# Mutations in a minibinder against the bacterial regulatory protein ArsR

Target, ArsR: MRQTVRSLNANIQRHMKASNPIELSLFKAEFFKALAHPMRIRIVDELRAGEIGVNDLSSRLEVEQSTLSQQLAILRARHIVNARKEGLSVLYSIRDPEIFRLLDVAKKIFNKHLVGVQDMLANL

Starting binder: SEEEEEELQRQLDELWERVEEYREELEEEGGDEELEAFISFAEDFINIAREAEIEDKEDYIEAAEVFLNMVKNN

All structures and outcomes here are computed predictions, and none has been measured in an experiment.

## Step 1: glutamate 62 to methionine

Changing the binder's glutamate 62 to methionine is predicted to destabilize the complex. Glu62 forms salt bridges with the target's Arg101 and Lys108 and rests against its Val105. The mutant cannot be placed reliably, probably because methionine lacks the charge for those bridges. The starting binder remains the working design.

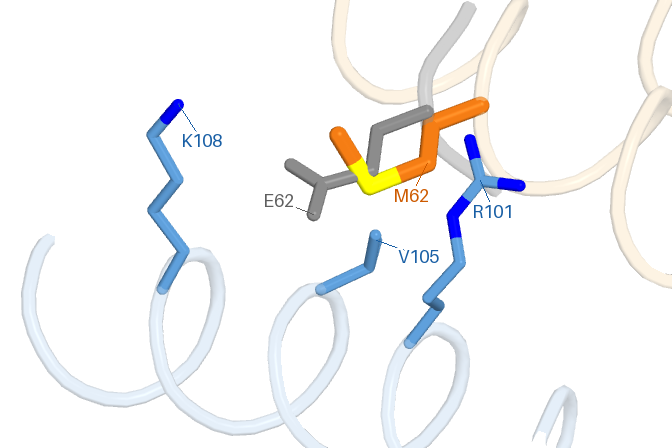
Glutamate 62 to methionine, with the old side chain gray, the new one orange, and target Arg101, Val105 and Lys108 blue. The close-ups each come from a single predicted structure, whose polar contacts are dashed; the text counts only contacts that most of the models share.

## Step 2: phenylalanine 38 to aspartate

Mutating phenylalanine 38 to aspartate ranks worse and is dropped. The original ring lies against the target's Phe31, whereas the mutant has no dependable binding geometry. A short, charged side chain is likely a poor partner for that aromatic surface.

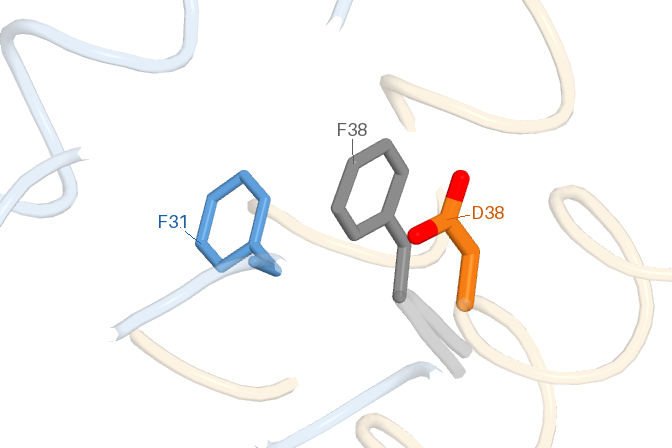
Phenylalanine 38 to aspartate, beside target Phe31.

## Step 3: aspartate 59 to tryptophan

Aspartate 59 to tryptophan is expected to hurt, so the aspartate stays. It pairs with the target's Lys112, a salt bridge that a bulky, neutral ring cannot make. This may be why the mutant's placement is uncertain.

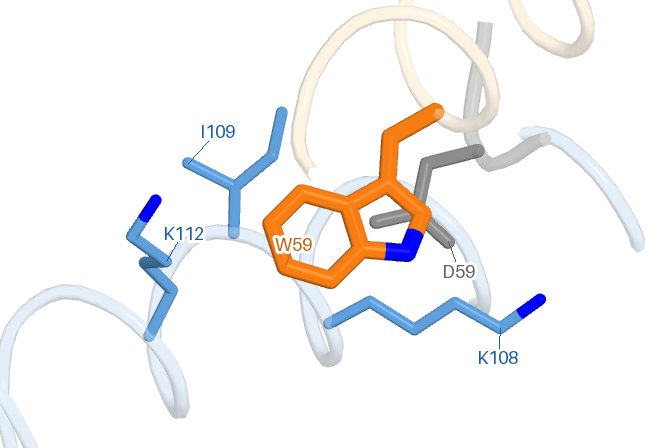
Aspartate 59 to tryptophan, with target Lys108, Ile109 and Lys112.

## Step 4: alanine 63 to arginine

Changing alanine 63 to arginine is predicted to impair binding and is set aside. Ala63 only grazes the target's Val105, and no convincing complex emerges with arginine. A long, positive side chain plausibly suits neither that nonpolar residue nor the basic ones around it.

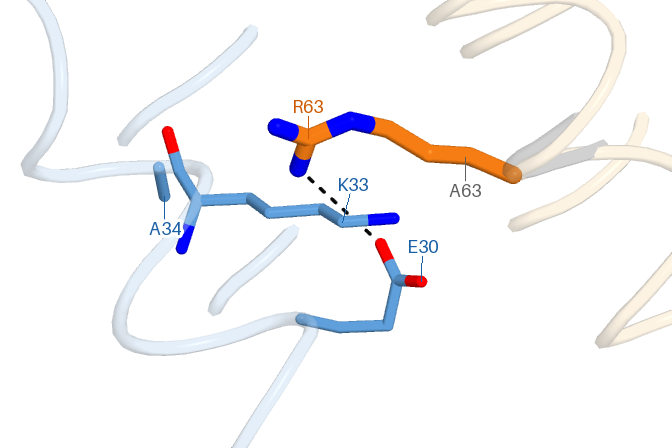
Alanine 63 to arginine, with the old binder overlaid on the new pose and target Glu30, Lys33 and Ala34 drawn.

## Step 5: methionine 70 to tryptophan

With methionine 70 to tryptophan, binding is predicted to diminish. Met70 nestles against the target's Phe31, Glu98 and Ile99. The mutant's interface is unresolved, but a rigid double ring may not fit where a flexible chain does. Methionine is retained.

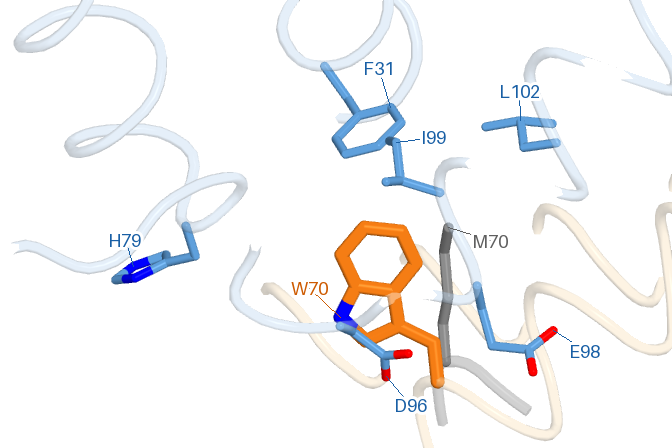
Methionine 70 to tryptophan, among target Phe31, His79, Asp96, Glu98, Ile99 and Leu102.

## Step 6: phenylalanine 67 to leucine, asparagine 69 to aspartate, asparagine 74 to leucine

Together, phenylalanine 67 to leucine, asparagine 69 to aspartate and asparagine 74 to leucine rank worse, and none is kept. Phe67 sits against the target's Phe31 and Leu102, while the binder's Asn69 and Asn74 hydrogen-bond to target Glu98 and Arg95, respectively. The variant has no trustworthy arrangement. Reduced packing, charge repulsion and lost hydrogen bonds could each contribute, but their effects cannot be separated.

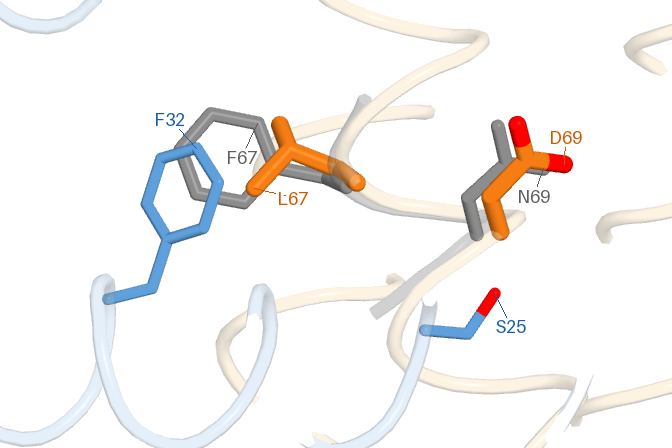
Asparagine 69 to aspartate and phenylalanine 67 to leucine, with the old binder superimposed on the new pose near target Ser25 and Phe32.

## Step 7: asparagine 69 to tyrosine

Asparagine 69 to tyrosine is predicted to destabilize the complex and is discarded. Asn69 both touches and hydrogen-bonds to the target's Glu98. Tyrosine may be too long to reproduce that geometry, although the mutant structure is too uncertain to tell.

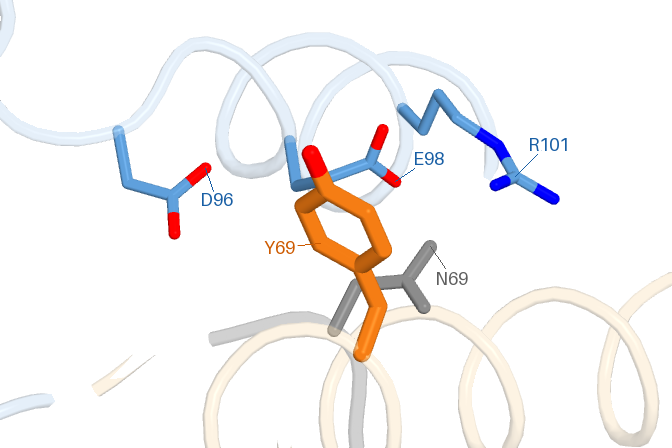
Asparagine 69 to tyrosine, with target Asp96, Glu98 and Arg101.

## Step 8: glutamate 55 to aspartate

Shortening glutamate 55 to aspartate leaves the ranking about the same. Either residue makes a backbone hydrogen bond with the target's Lys112, so side-chain length seems to matter little. The working design keeps Glu55.

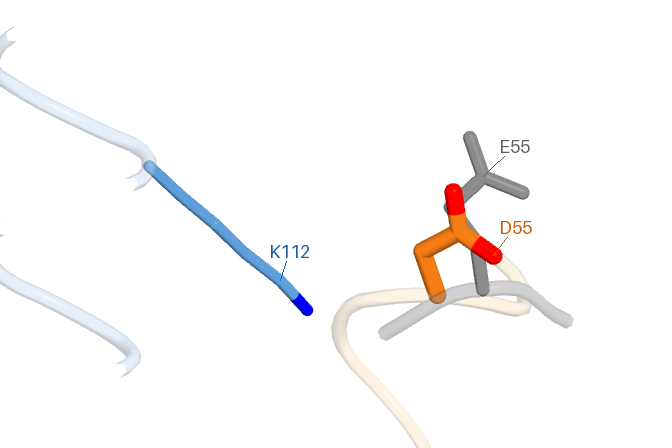
Glutamate 55 to aspartate, next to target Lys112.

## Step 9: asparagine 69 to serine

The mutation of asparagine 69 to serine is expected to hurt and is not adopted. The binder's position becomes doubtful, perhaps because serine cannot preserve the hydrogen bond to the target's Glu98. Since tyrosine also ranks worse, the amide's particular reach may matter.

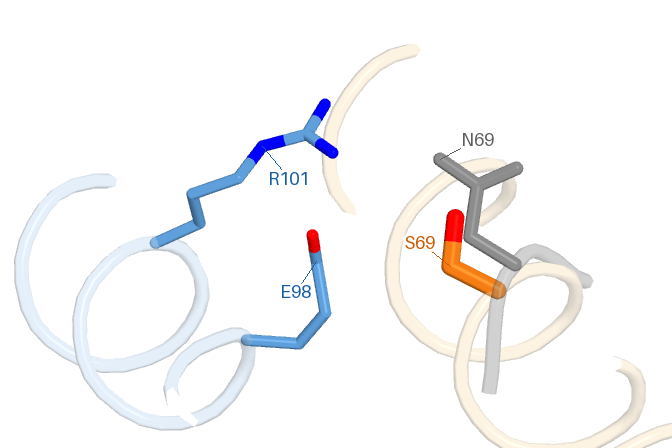
Asparagine 69 to serine, with the old binder laid over the new pose beside target Glu98 and Arg101.

## Step 10: valine 66 to methionine

Valine 66 to methionine is predicted to diminish binding, and valine stays. Val66 tucks among the target's Glu98, Arg101 and Leu102. No clear docking is found with methionine, which suggests that this space favors a compact side chain.

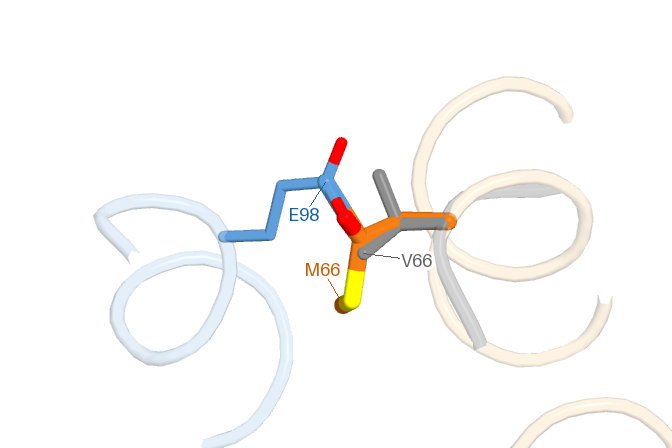
Valine 66 to methionine near target Glu98, with the old binder aligned to the new pose.

## Step 11: serine 40 to alanine

Trimming serine 40 to alanine ranks worse and is not carried forward. Ser40 contacts the target's Leu24 and Lys28 and hydrogen-bonds to that lysine. Losing the hydroxyl is the likely cost, though the mutant gives no reliable contacts to compare.

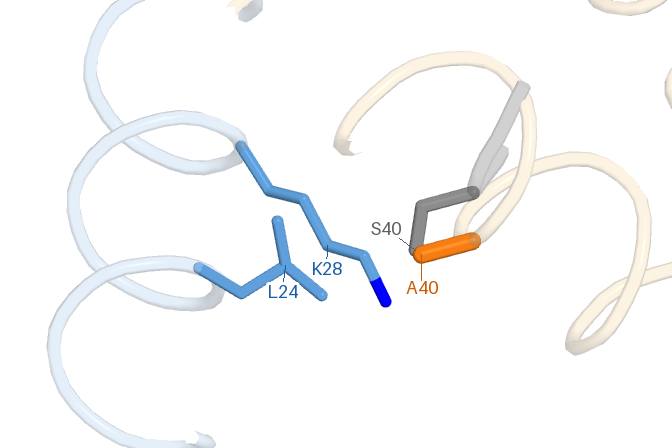
Serine 40 to alanine, with target Leu24 and Lys28.

## Step 12: alanine 37 to leucine

Enlarging alanine 37 to leucine is predicted to impair binding, so the working design is unchanged. Ala37 lightly brushes the target's Leu24, Phe27 and Lys28. With leucine the binder finds no well-defined position, possibly because the gap is too narrow for it.

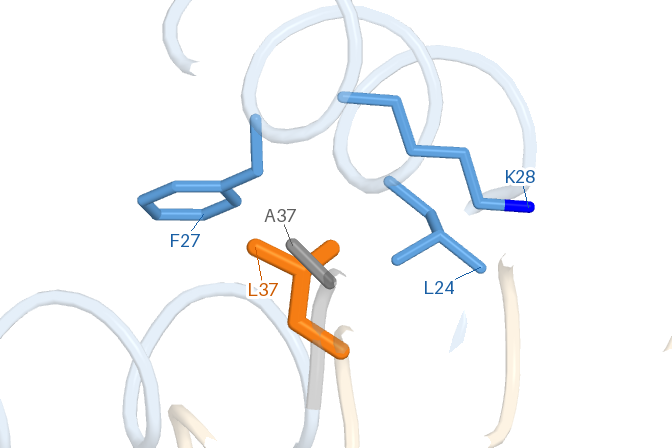
Alanine 37 to leucine, with target Leu24, Phe27 and Lys28.

## Step 13: glutamate 55 to glutamine

Glutamate 55 to glutamine is expected neither to help nor to hurt, and is not kept. The backbone hydrogen bond with the target's Lys112 persists, so charge appears to matter as little here as length.

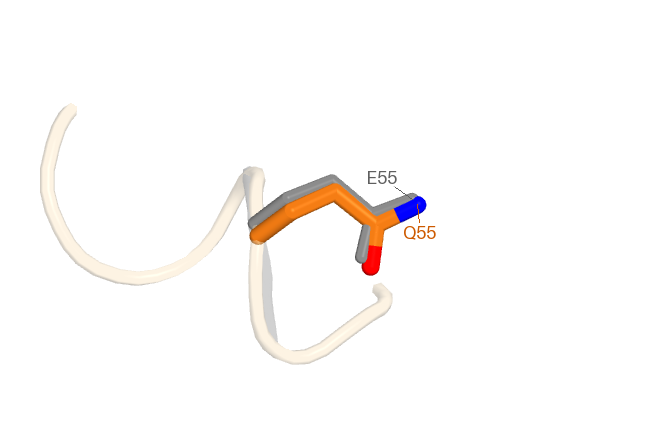
Glutamate 55 to glutamine, with the old binder overlaid on the new pose and no target residue near enough to draw.

## Step 14: glutamate 33 to leucine

Changing glutamate 33 to leucine is predicted to boost binding greatly. Glu33 touches the target's Phe27 but holds a negative charge near the target's Glu23. Leucine instead packs against target Glu23, Leu24 and Phe27, so the gain probably comes from exchanging repulsion for nonpolar contact.

Elsewhere, the binder's Glu34 gains contact with target Phe27, and its Asp59 with target Ile109. Binder Ser40 loses touch with target Leu24, as does binder Met70 with target Phe31. This variant becomes the working design.

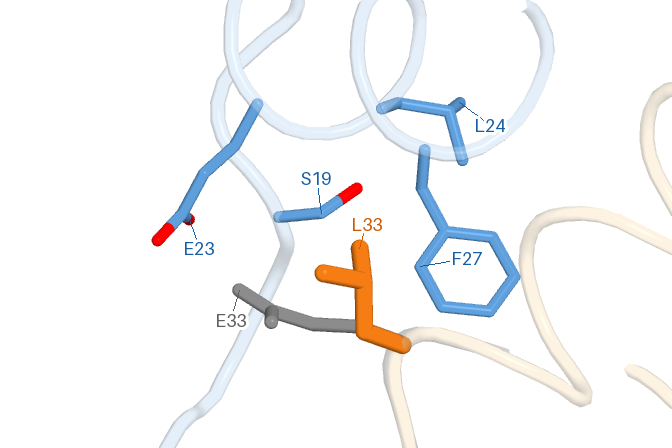
Glutamate 33 to leucine, with the old binder superimposed on the new pose beside target Ser19, Glu23, Leu24 and Phe27.

## Step 15: glutamate 29 to tyrosine

Glutamate 29 to tyrosine ranks about level with the working design and is left out. Glutamate skims the target's Arg6 and tyrosine skims its Gln3, so the position seems too peripheral to matter much.

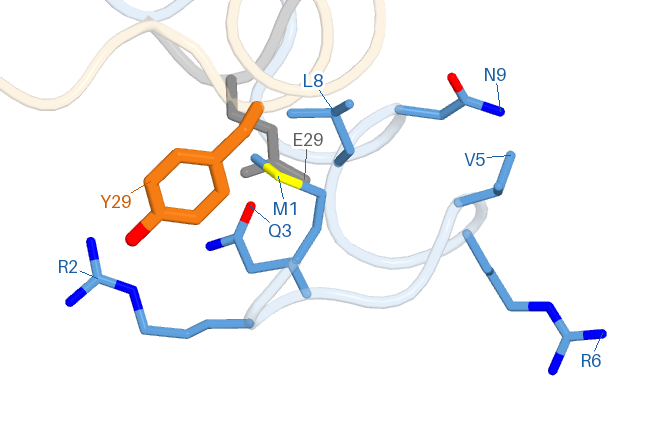
Glutamate 29 to tyrosine, with target residues including Gln3, Val5 and Arg6.

## Step 16: tyrosine 22 to phenylalanine, glutamate 55 to aspartate, valine 66 to phenylalanine

Combining tyrosine 22 to phenylalanine, glutamate 55 to aspartate and valine 66 to phenylalanine is predicted to destabilize the complex severely. No credible binding mode remains, and the set is dropped. The binder's Tyr22 has no consistent target contact, and Asp55 alone is neutral in step 8. Crowding at position 66 is therefore the main suspect, in line with step 10, but it is not isolated here.

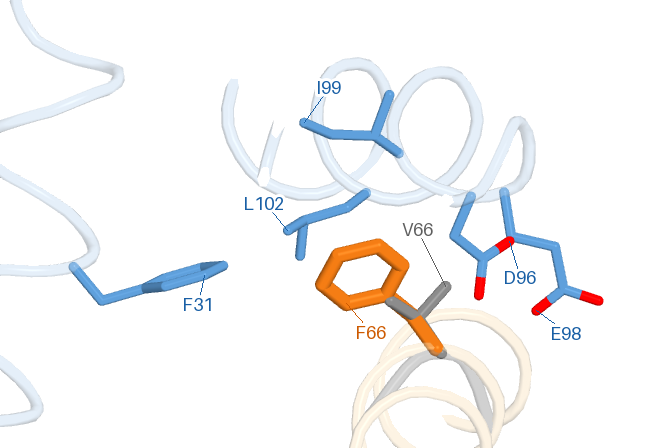
Valine 66 to phenylalanine, with the old binder aligned to the new pose near target Phe31, Asp96, Glu98, Ile99 and Leu102.

## Step 17: arginine 23 to glutamate, phenylalanine 38 to tyrosine, alanine 63 to leucine

Arginine 23 to glutamate, phenylalanine 38 to tyrosine and alanine 63 to leucine are jointly predicted to stabilize the complex, and all enter the working design. Binder position 23 makes no lasting target contact before or after. Tyr38 preserves the aromatic contact with target Phe31, and Leu63 packs against target Val105, which alanine hardly reaches.

The binder's Glu62 also gains packing with target Arg101, while its Glu36 and Tyr60 lose contact with target Leu24 and Ile109, respectively. Better nonpolar filling at position 63 is a plausible explanation, but no single mutation can be credited.

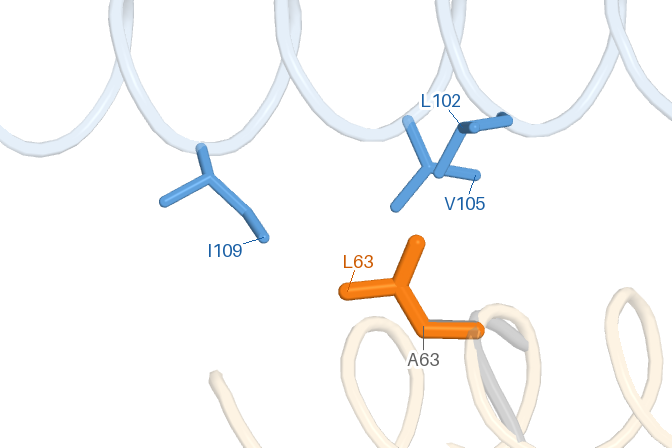
Alanine 63 to leucine, with the old binder laid over the new pose beside target Leu102, Val105 and Ile109.

## Step 18: methionine 70 to histidine

Mutating methionine 70 to histidine ranks far worse and is rejected. Met70 lies against the target's Glu98 and Ile99, whereas histidine touches and hydrogen-bonds to its Asp96. Farther away, binder Leu33 loses target Leu24, and binder Glu34 loses both its packing with target His79 and its salt bridge to target Arg95.

New contacts from binder Asp59 and Val66 to target Lys108 and Leu102, respectively, apparently do not compensate. As with tryptophan, a ring seems a poor substitute for methionine's flexible, nonpolar chain.

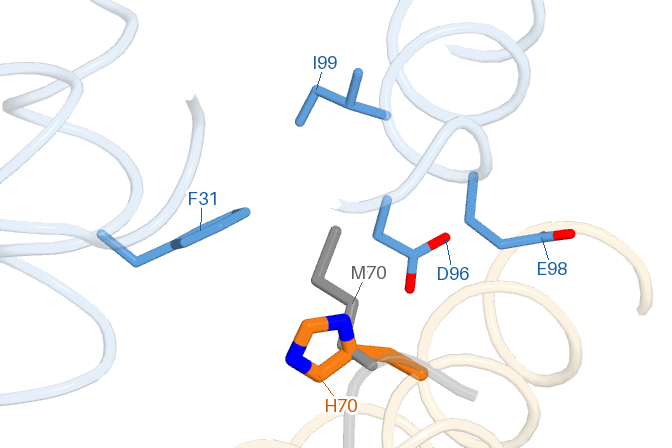
Methionine 70 to histidine, with target Phe31, Asp96, Glu98 and Ile99.

## Step 19: alanine 37 to threonine

Alanine 37 to threonine is expected to hurt, so alanine remains. Threonine keeps the contact with target Phe27 and adds target Lys28. However, the binder's Glu34, Ser40 and Phe67 lose their packing against target Phe27, Lys28 and Phe32, respectively. Taken with step 12, this suggests that extra bulk here disturbs the surrounding fit.

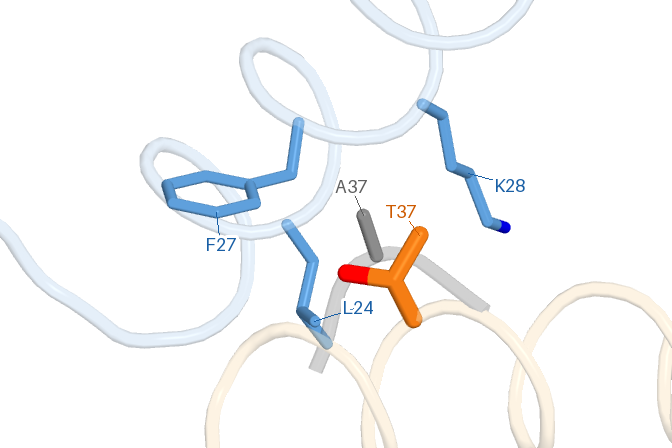
Alanine 37 to threonine, beside target Leu24, Phe27 and Lys28.

## The final design

The best design is the one from step 17, which ranks far better than the starting binder. It carries arginine 23 to glutamate, glutamate 33 to leucine, phenylalanine 38 to tyrosine and alanine 63 to leucine.

Final binder: SEEEEEELQRQLDELWERVEEYEEELEEEGGDLELEAYISFAEDFINIAREAEIEDKEDYIELAEVFLNMVKNN

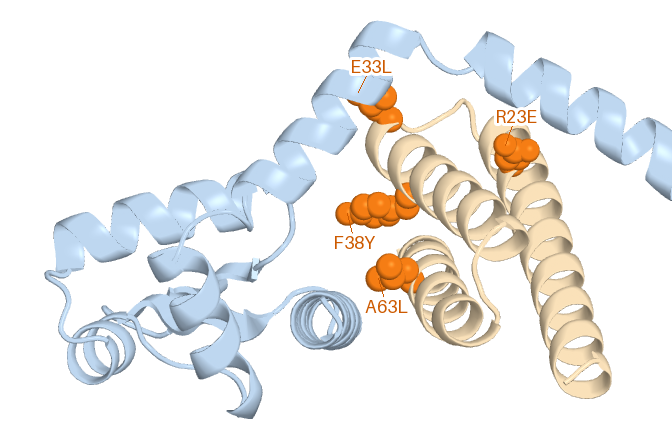
The whole final complex, with the target pale blue, the binder pale orange and the side chains that differ from the start as orange spheres.

## What ArsR wants from a binder

The predictions favor nonpolar packing from the binder's second and third helices. Leu33, facing target Glu23, Leu24 and Phe27, gives the clearest gain. Aromatic residues at binder positions 38, 41 and 67 cover the target's Phe31 and Phe32 patch. Leu63 meets target Val105, compact Val66 fits beside target Glu98 and Arg101, and flexible Met70 reaches target Ile99.

Around this core, the favored design matches charges. Binder Asp59, Glu62 and Glu65 face the target's Arg101, Lys108 and Lys112, while binder Glu34 and Asp44 pair with target Arg95 and Lys28. Binder Ser40, Asn69, Asn73 and Asn74 hydrogen-bond to target Lys28, Glu98, Asp96 and Arg95, respectively. Binder positions 29 and 55 tolerate the changes tried.

On the binder, the predictions argue against negative charge at 33 or 38, arginine at 63, added bulk at 37 or 66, and rings at 70. They also disfavor trading the acids at 59 and 62 for nonpolar residues, or giving up the serine at 40 or the asparagine at 69.